# Side chains at the interface of a minibinder and a BACON domain

The binder covers an exposed β-sheet edge and its adjoining loops on a BACON domain-containing protein from Bacteroidaceae. This surface mixes aromatic rings with charged side chains. All structures and binding outcomes here come from computation, not measurement.

Target: MLISFFVSALMVACSDPDCLNRTDISDDRPEDMMEIKDCIHLSGHEVVFDNTANIDTITTGSNIWYFTGLVDYDTYEGIYTFTSDSQEDERIFQYYWISYRKIGLNTIQIIVKENLTYYSRKIKLEVCSGNFYDHISIIQKGLSK

Starting binder, 72 residues: FRIKRVKPTKEGDIIRAIIDYEVGGKNYESEVEMPKSRKRKPFELEIPDSDEPIEGEITKLDDYVVKIKFKR

Modelled complex:
Amino acid sequence: MLISFFVSALMVACSDPDCLNRTDISDDRPEDMMEIKDCIHLSGHEVVFDNTANIDTITTGSNIWYFTGLVDYDTYEGIYTFTSDSQEDERIFQYYWISYRKIGLNTIQIIVKENLTYYSRKIKLEVCSGNFYDHISIIQKGLSK
Amino acid sequence: FRIKRVKPTKEGDIIRAIIDYEVGGKNYESEVEMPKSRKRKPFELEIPDSDEPIEGEITKLDDYVVKIKFKR
């Protein structure tokens, strides 16, 4: 009598059920019918700065995600982070002209240095949660000609 | 050539990076390994039918972060 209520009340505090692909093992459907759902919910996928030093933020709809890296489109150079226990809140990652960090559980802060060249520069900031990957394209314009 | 993707992982005491690249319209994949105890390792990506490989370097910035660059 009372025991059945405890089983129902023992809800697993699953942090992100939207990230889990549902598999019905009684189902004969092909695995290609399964889809990896967006479980990060980035508030935007592109940030465009003028040539000045600047700061902006992107938010997430999930508490469970990690940076995986930052890739310069022009040089093929990048920094890459492992997904395990490496990403404390407010840890600053830095690459050349960009710094970025997680603030709280749901905010990505992006900081760029002034661009004194006449060329735009573009970089990709990658994130993941489980098997779901996403990114933010970051573009900084150069000086006006 | 063009680098298309780099995916580093850590497996025990080994940092491994899988590198996808394109040469002359064809896609290639190579794997670079470095022990966690090592700070820097040069590597080469092979180009079939060429005596000149693509040279690069993996650098450990800290226990959780690597930098990958390619020499020209």

The binder's sixth strand pairs with the sheet edge through backbone hydrogen bonds to target G78, Y80 and F82, with its first strand alongside. Each mutant is made from, and compared with, the best design so far, called the reference. Below, positions are the binder's, and residues written like Y80 are the target's unless marked otherwise.

## The sheet edge and its flanks

The first mutant changes I to A at position 3, which rests on Y76, and V to A at position 65, which contacts T81 and F93. The pair decreases predicted affinity. Both alanines only graze the target, so lost nonpolar packing is a plausible cause.

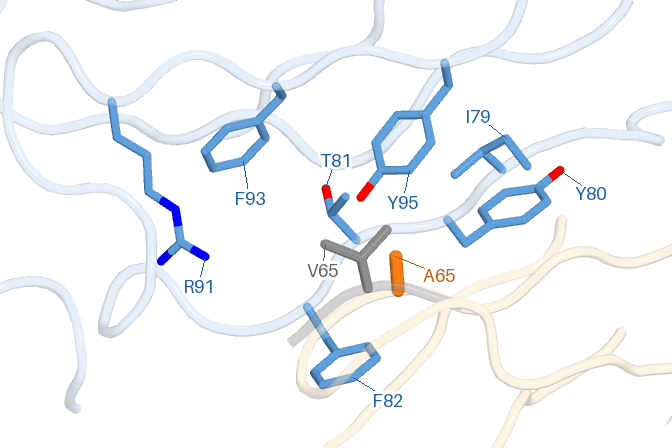
V to A at position 65 near I79, T81 and F93, with the old side chain gray, the new one orange and target residues blue. Each close-up shows one of several predicted models, with close polar atoms joined by dashes; a bond that most other predictions lack is treated as absent in the text.

Next, I to V at position 3, on Y76, accompanies Y to F at position 64, a loop residue touching S86. Relative to the reference, predicted binding deteriorates. Valine still meets Y76, while phenylalanine keeps the backbone bond to F82 and turns to T83. Neither can be singled out.

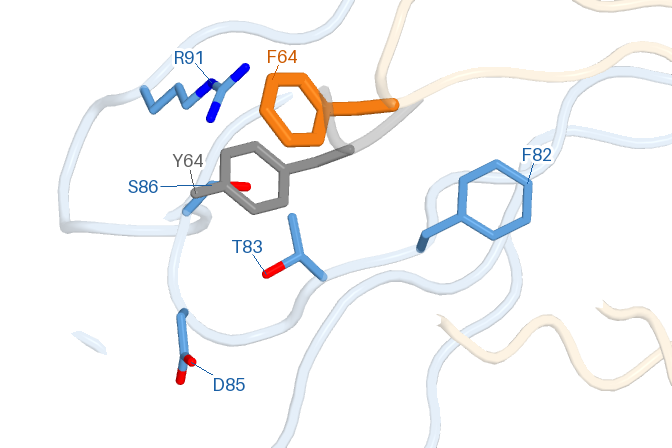
Y to F at position 64, with F82, T83 and S86.

V to I at position 66 alters a residue that bonds to the Y80 backbone and lies against F82. This mutant is predicted to associate more readily and becomes the reference. Isoleucine keeps the bond and contacts both rings, suggesting that its extra carbon fills space between them.

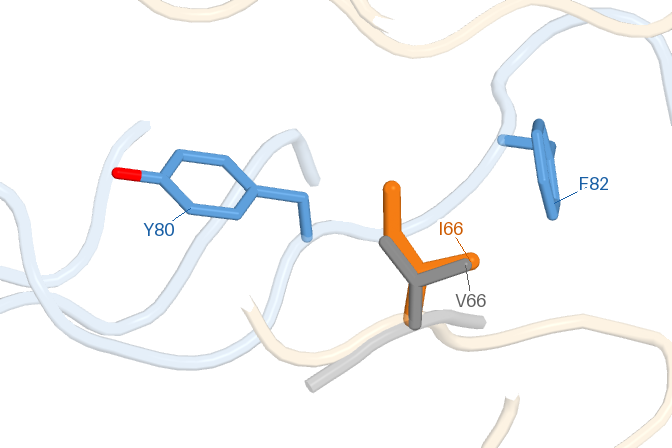
V to I at position 66, with Y80 and F82.

The following mutant combines R to W at position 5, Y to F at position 64 and K to M at position 67. The old residues contact Y133, contact D85 and R91, and skim I79, respectively. Together the mutations lower predicted affinity. Methionine gains I79 and Y95, but tryptophan finds no stable partner and phenylalanine moves to T83 and S86, which may outweigh that gain.

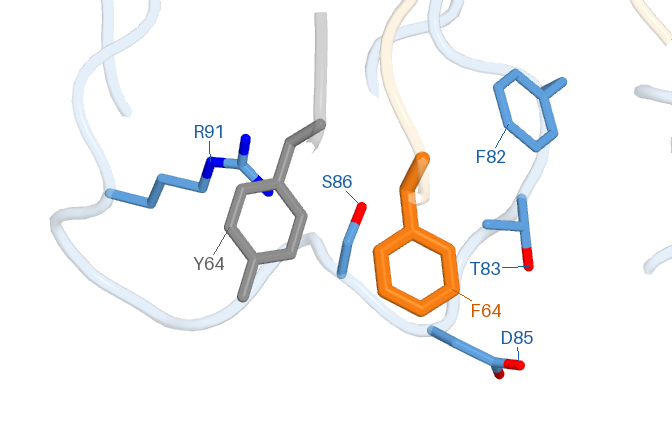
Y to F at position 64, with T83, D85, S86 and R91.

I to V at position 3, against Y76, now appears alone. Predicted binding deteriorates sharply. Valine still touches Y76, while the distant backbone bond between position 64 and F82 disappears. The local contacts do not explain so large an effect.

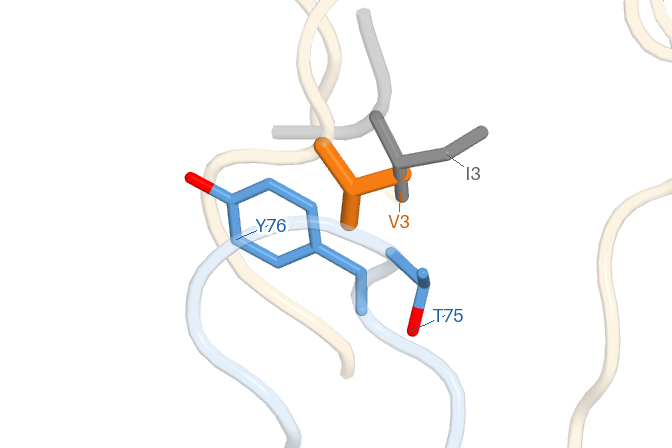
I to V at position 3, with T75 and Y76.

Another mutant carries K to N at position 10, K to Y at position 67 and K to H at position 69. The first lysine contacts F82 and pairs with D85; the others brush the sheet edge. It is predicted to associate far less readily. Tyrosine and histidine both hydrogen-bond to E77, but the D85 salt bridge is gone. Removing three positive charges near acidic residues may be the cost.

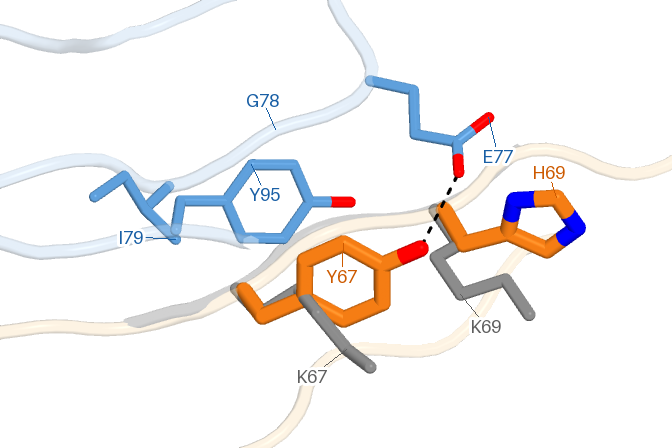
K to Y at position 67 and K to H at position 69, with E77, G78 and Y95.

## The loop near R91 and the charged surroundings

Y to L at position 64 replaces the ring lying against D85 and R91. The mutation leaves predicted affinity about the same and is not kept. Leucine retains those neighbours and the F82 bond and adds T81 and F93, so a ring appears dispensable.

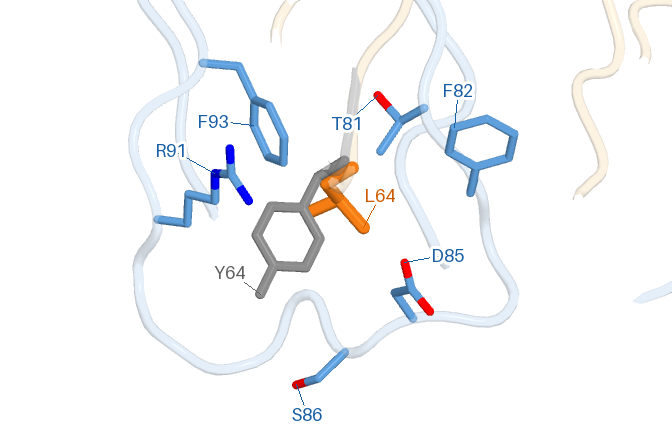
Y to L at position 64, with T81, D85, R91 and F93.

K to L at position 60 affects a fifth-strand residue with no stable target contact. Predicted binding is essentially unchanged, and the reference stays. Leucine also lacks a partner, consistent with a site outside the interface.

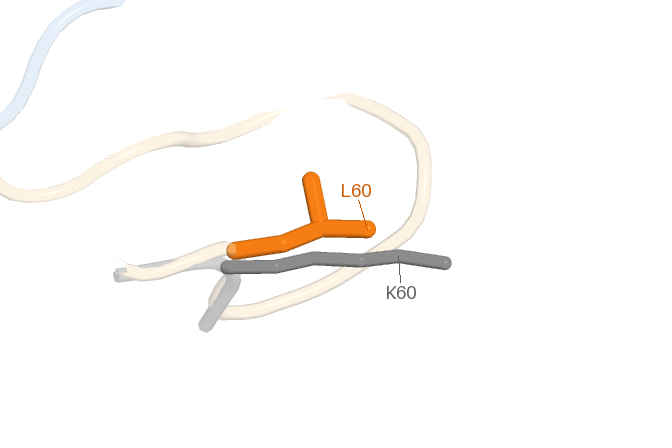
K to L at position 60, with no target residue close enough to draw.

R to E at position 5 reverses the charge of a side chain resting on Y133. The mutant is predicted to associate less readily. Glutamate only skims Y76 and Y133; its shorter reach and possible repulsion from nearby E126 could both contribute.

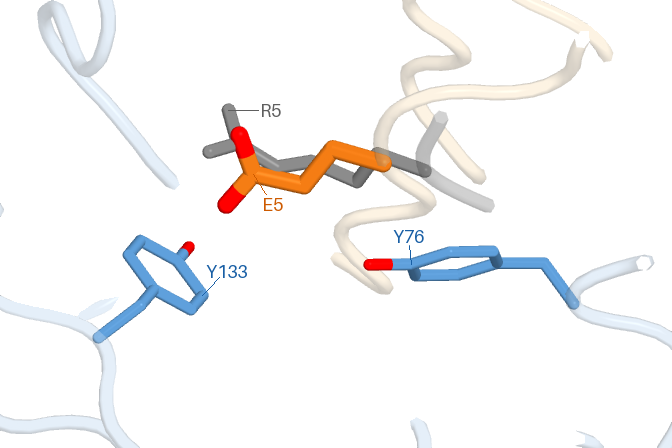
R to E at position 5, with Y76 and Y133.

Three mutations follow: R to A at position 38, without a target partner; Y to L at position 64, beside D85 and R91; and K to R at position 67, skimming I79. They increase predicted affinity, and all are carried forward. Leucine contacts T81, F82, R91 and F93, while the new arginine lies on I79 and forms a salt bridge with E77. Binder R5 also pairs with E126. Since the leucine alone was neutral, charge pairing may be responsible, though no mutant isolates it.

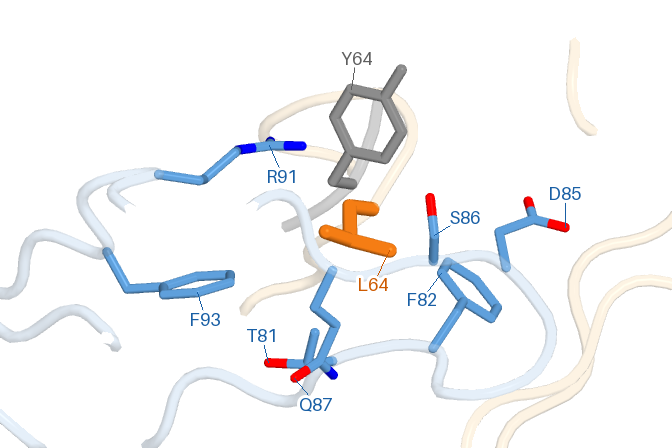
Y to L at position 64, with T81, F82, R91 and F93.

## Along the paired strand

The next mutant has L to I at position 64, V to I at position 65 and F to L at position 70. The old residues sit among T81, F82, R91 and F93, touch F93, and bond to the Y76 backbone, respectively. Predicted binding deteriorates. Position 65 gains I79, but the Y76 bond and the salt bridges to E126 and D85 vanish, perhaps loosening both ends of the interface.

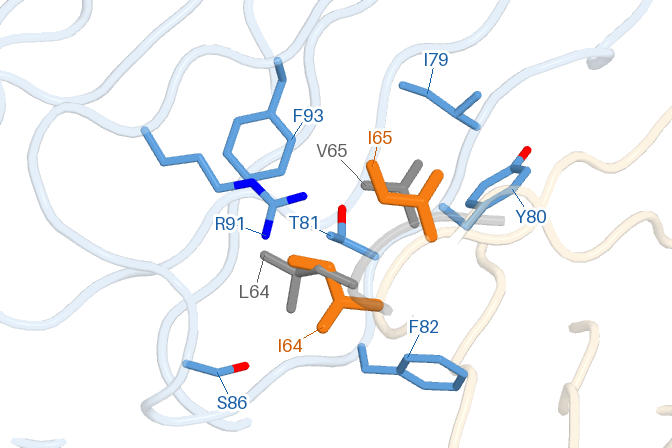
L to I at position 64 and V to I at position 65, with I79, T81, R91 and F93.

K to N at position 7, barely reaching Y133, joins P to L at position 8, on Y80, T81 and F82, and R to Y at position 67, paired with E77. This mutant is expected to associate less readily. Leucine preserves proline's contacts, while tyrosine offers E77 only a hydrogen bond. That lost charge pair, and another at E126, may matter.

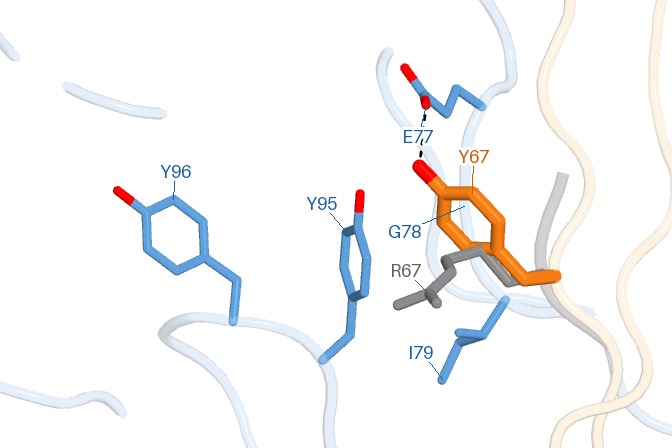
R to Y at position 67, with E77, G78 and Y95.

L to G at position 64, nestled against F82 and F93, is combined with K to R at position 69, paired with E77. The pair greatly decreases predicted affinity. The binder shifts, both new residues make only glancing contact, and binder D63 approaches the like-charged D85. Glycine's flexibility and missing side chain probably unsettle the loop, although arginine may share responsibility.

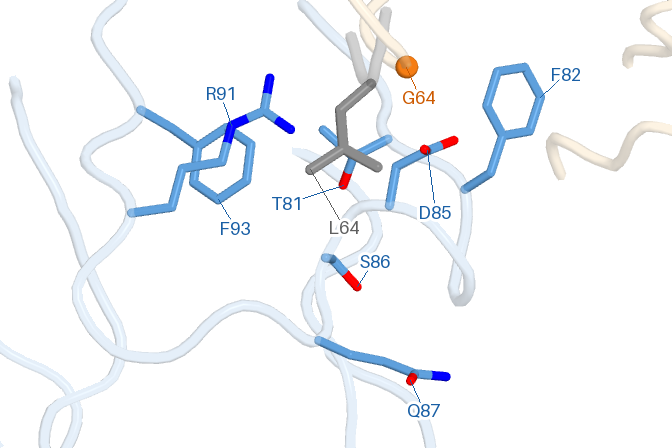
L to G at position 64, with T81, F82, R91 and F93.

V to T at position 65, on F93, comes with R to P at position 72, the terminal residue on Y76. Predicted binding improves, and both mutations enter the reference. Threonine and binder L61 now contact I79, while proline stays on Y76. Threonine's branching suits a strand and proline may stiffen the terminus, but their contributions are not separated.

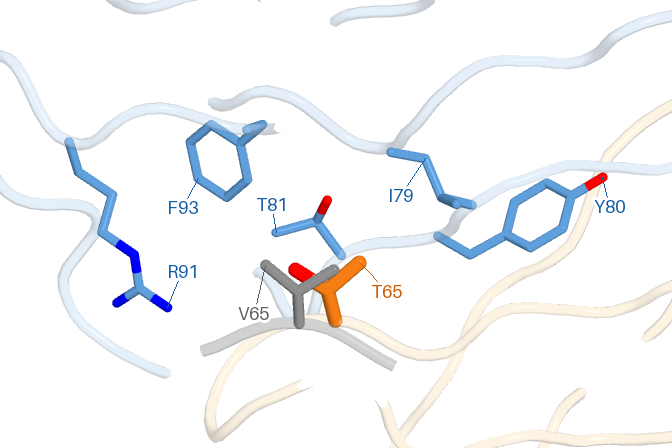
V to T at position 65, with I79, T81 and F93.

E to Q at position 29, which has no target partner, accompanies L to M at position 61, on I79. The mutant is predicted to associate about as readily and is not retained. Neither new residue holds a contact, suggesting that position 61 contributes little.

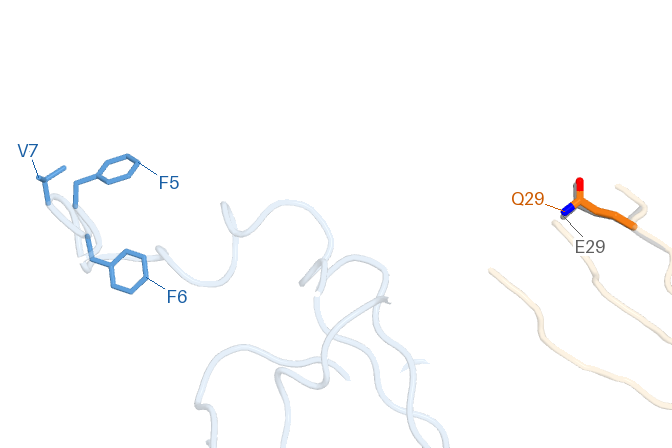
E to Q at position 29, with target F5, F6 and V7.

## Around Y76, Y133 and R91

E to Q at position 29, still without a partner, returns with F to W at position 70, backbone-bonded to Y76, and P to A at position 72, resting on Y76. These mutations decrease predicted affinity. Tryptophan adds packing against Y76 and E77 and alanine stays on Y76, but binder F1 leaves that ring and the E126 salt bridge breaks, possibly offsetting the gains.

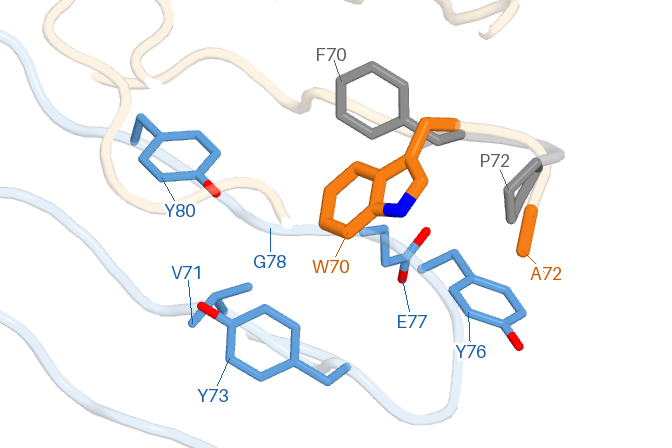
F to W at position 70 and P to A at position 72, with Y73, Y76 and E77.

F to W at position 70, bonded to Y76, is then made alone. Relative to the reference, predicted binding deteriorates. Tryptophan keeps the bond and covers Y76 and E77, yet binder F1 and R5 again lose Y76 and E126. The larger ring may displace the first strand.

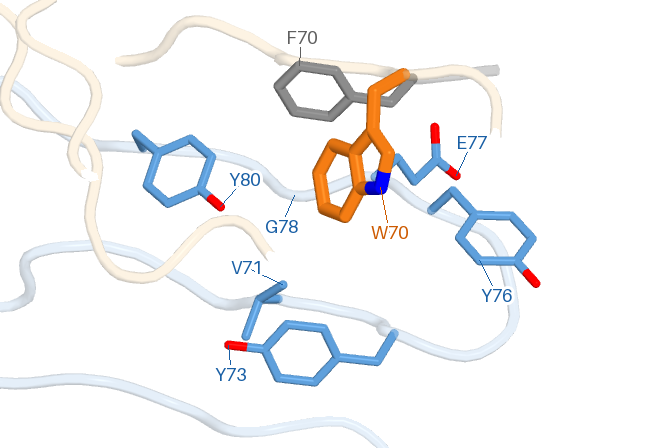
F to W at position 70, with Y73, Y76 and E77.

R to M at position 5, which contacts Y133 and pairs with E126, joins D to N at position 63, paired with R91. The mutant is predicted to associate less readily. Methionine retains Y133 and asparagine hydrogen-bonds to R91, but both salt bridges are lost, suggesting that charge matters at one or both sites.

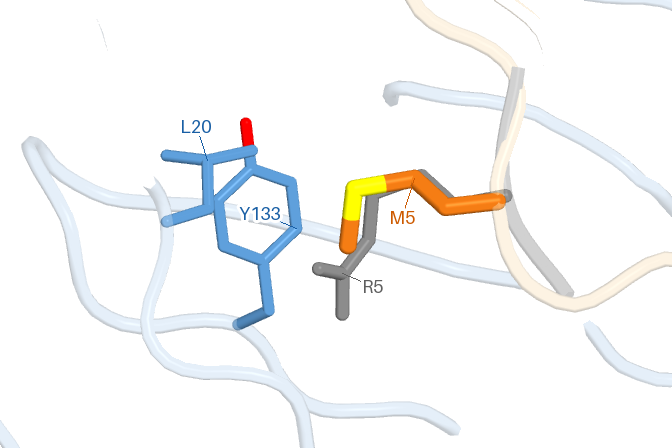
R to M at position 5, with the old binder laid onto the new pose and target L20 and Y133 drawn.

## What the predictions favor

The best design carries binder A38, L64, T65, I66, R67 and P72. It is predicted to bind far better than the start, with a confidently modelled interface.

Final binder: FRIKRVKPTKEGDIIRAIIDYEVGGKNYESEVEMPKSAKRKPFELEIPDSDEPIEGEITKLDDLTIRIKFKP

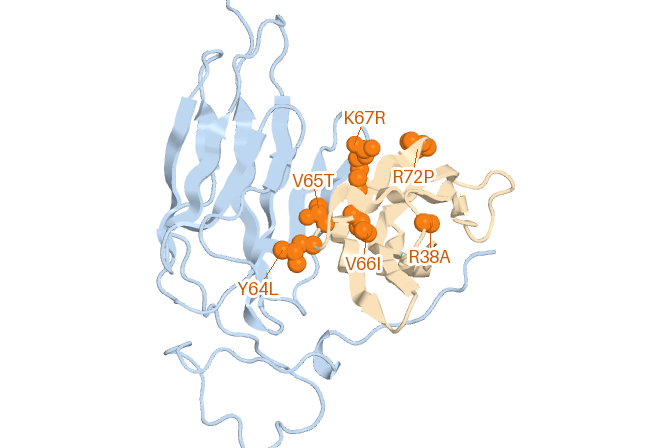
The final complex, with the target pale blue, the binder pale orange and side chains differing from the start as orange spheres.

The predictions favor a binder that extends the target's sheet, with positions 64, 66, 68 and 70 bonding to the backbones of F82, Y80, G78 and Y76. The clearest side-chain preferences are isoleucine over valine at position 66, against Y80 and F82, and at position 3, against Y76. Position 64 accepts leucine or tyrosine, and position 70 prefers phenylalanine to tryptophan. Threonine at 65 and proline at 72 are supported only as a pair.

Around this core, the models favor complementary charge: arginine at 5 for E126, lysine at 10 for D85, arginine at 67 and lysine at 69 for E77, and aspartates at 62 and 63 for R91. Much of that evidence comes from combined mutations. The changes to avoid are shortening position 3, enlarging position 70, placing an acid at position 5 and, less certainly, stripping the side chain from position 64 or neutralizing the charge pairs.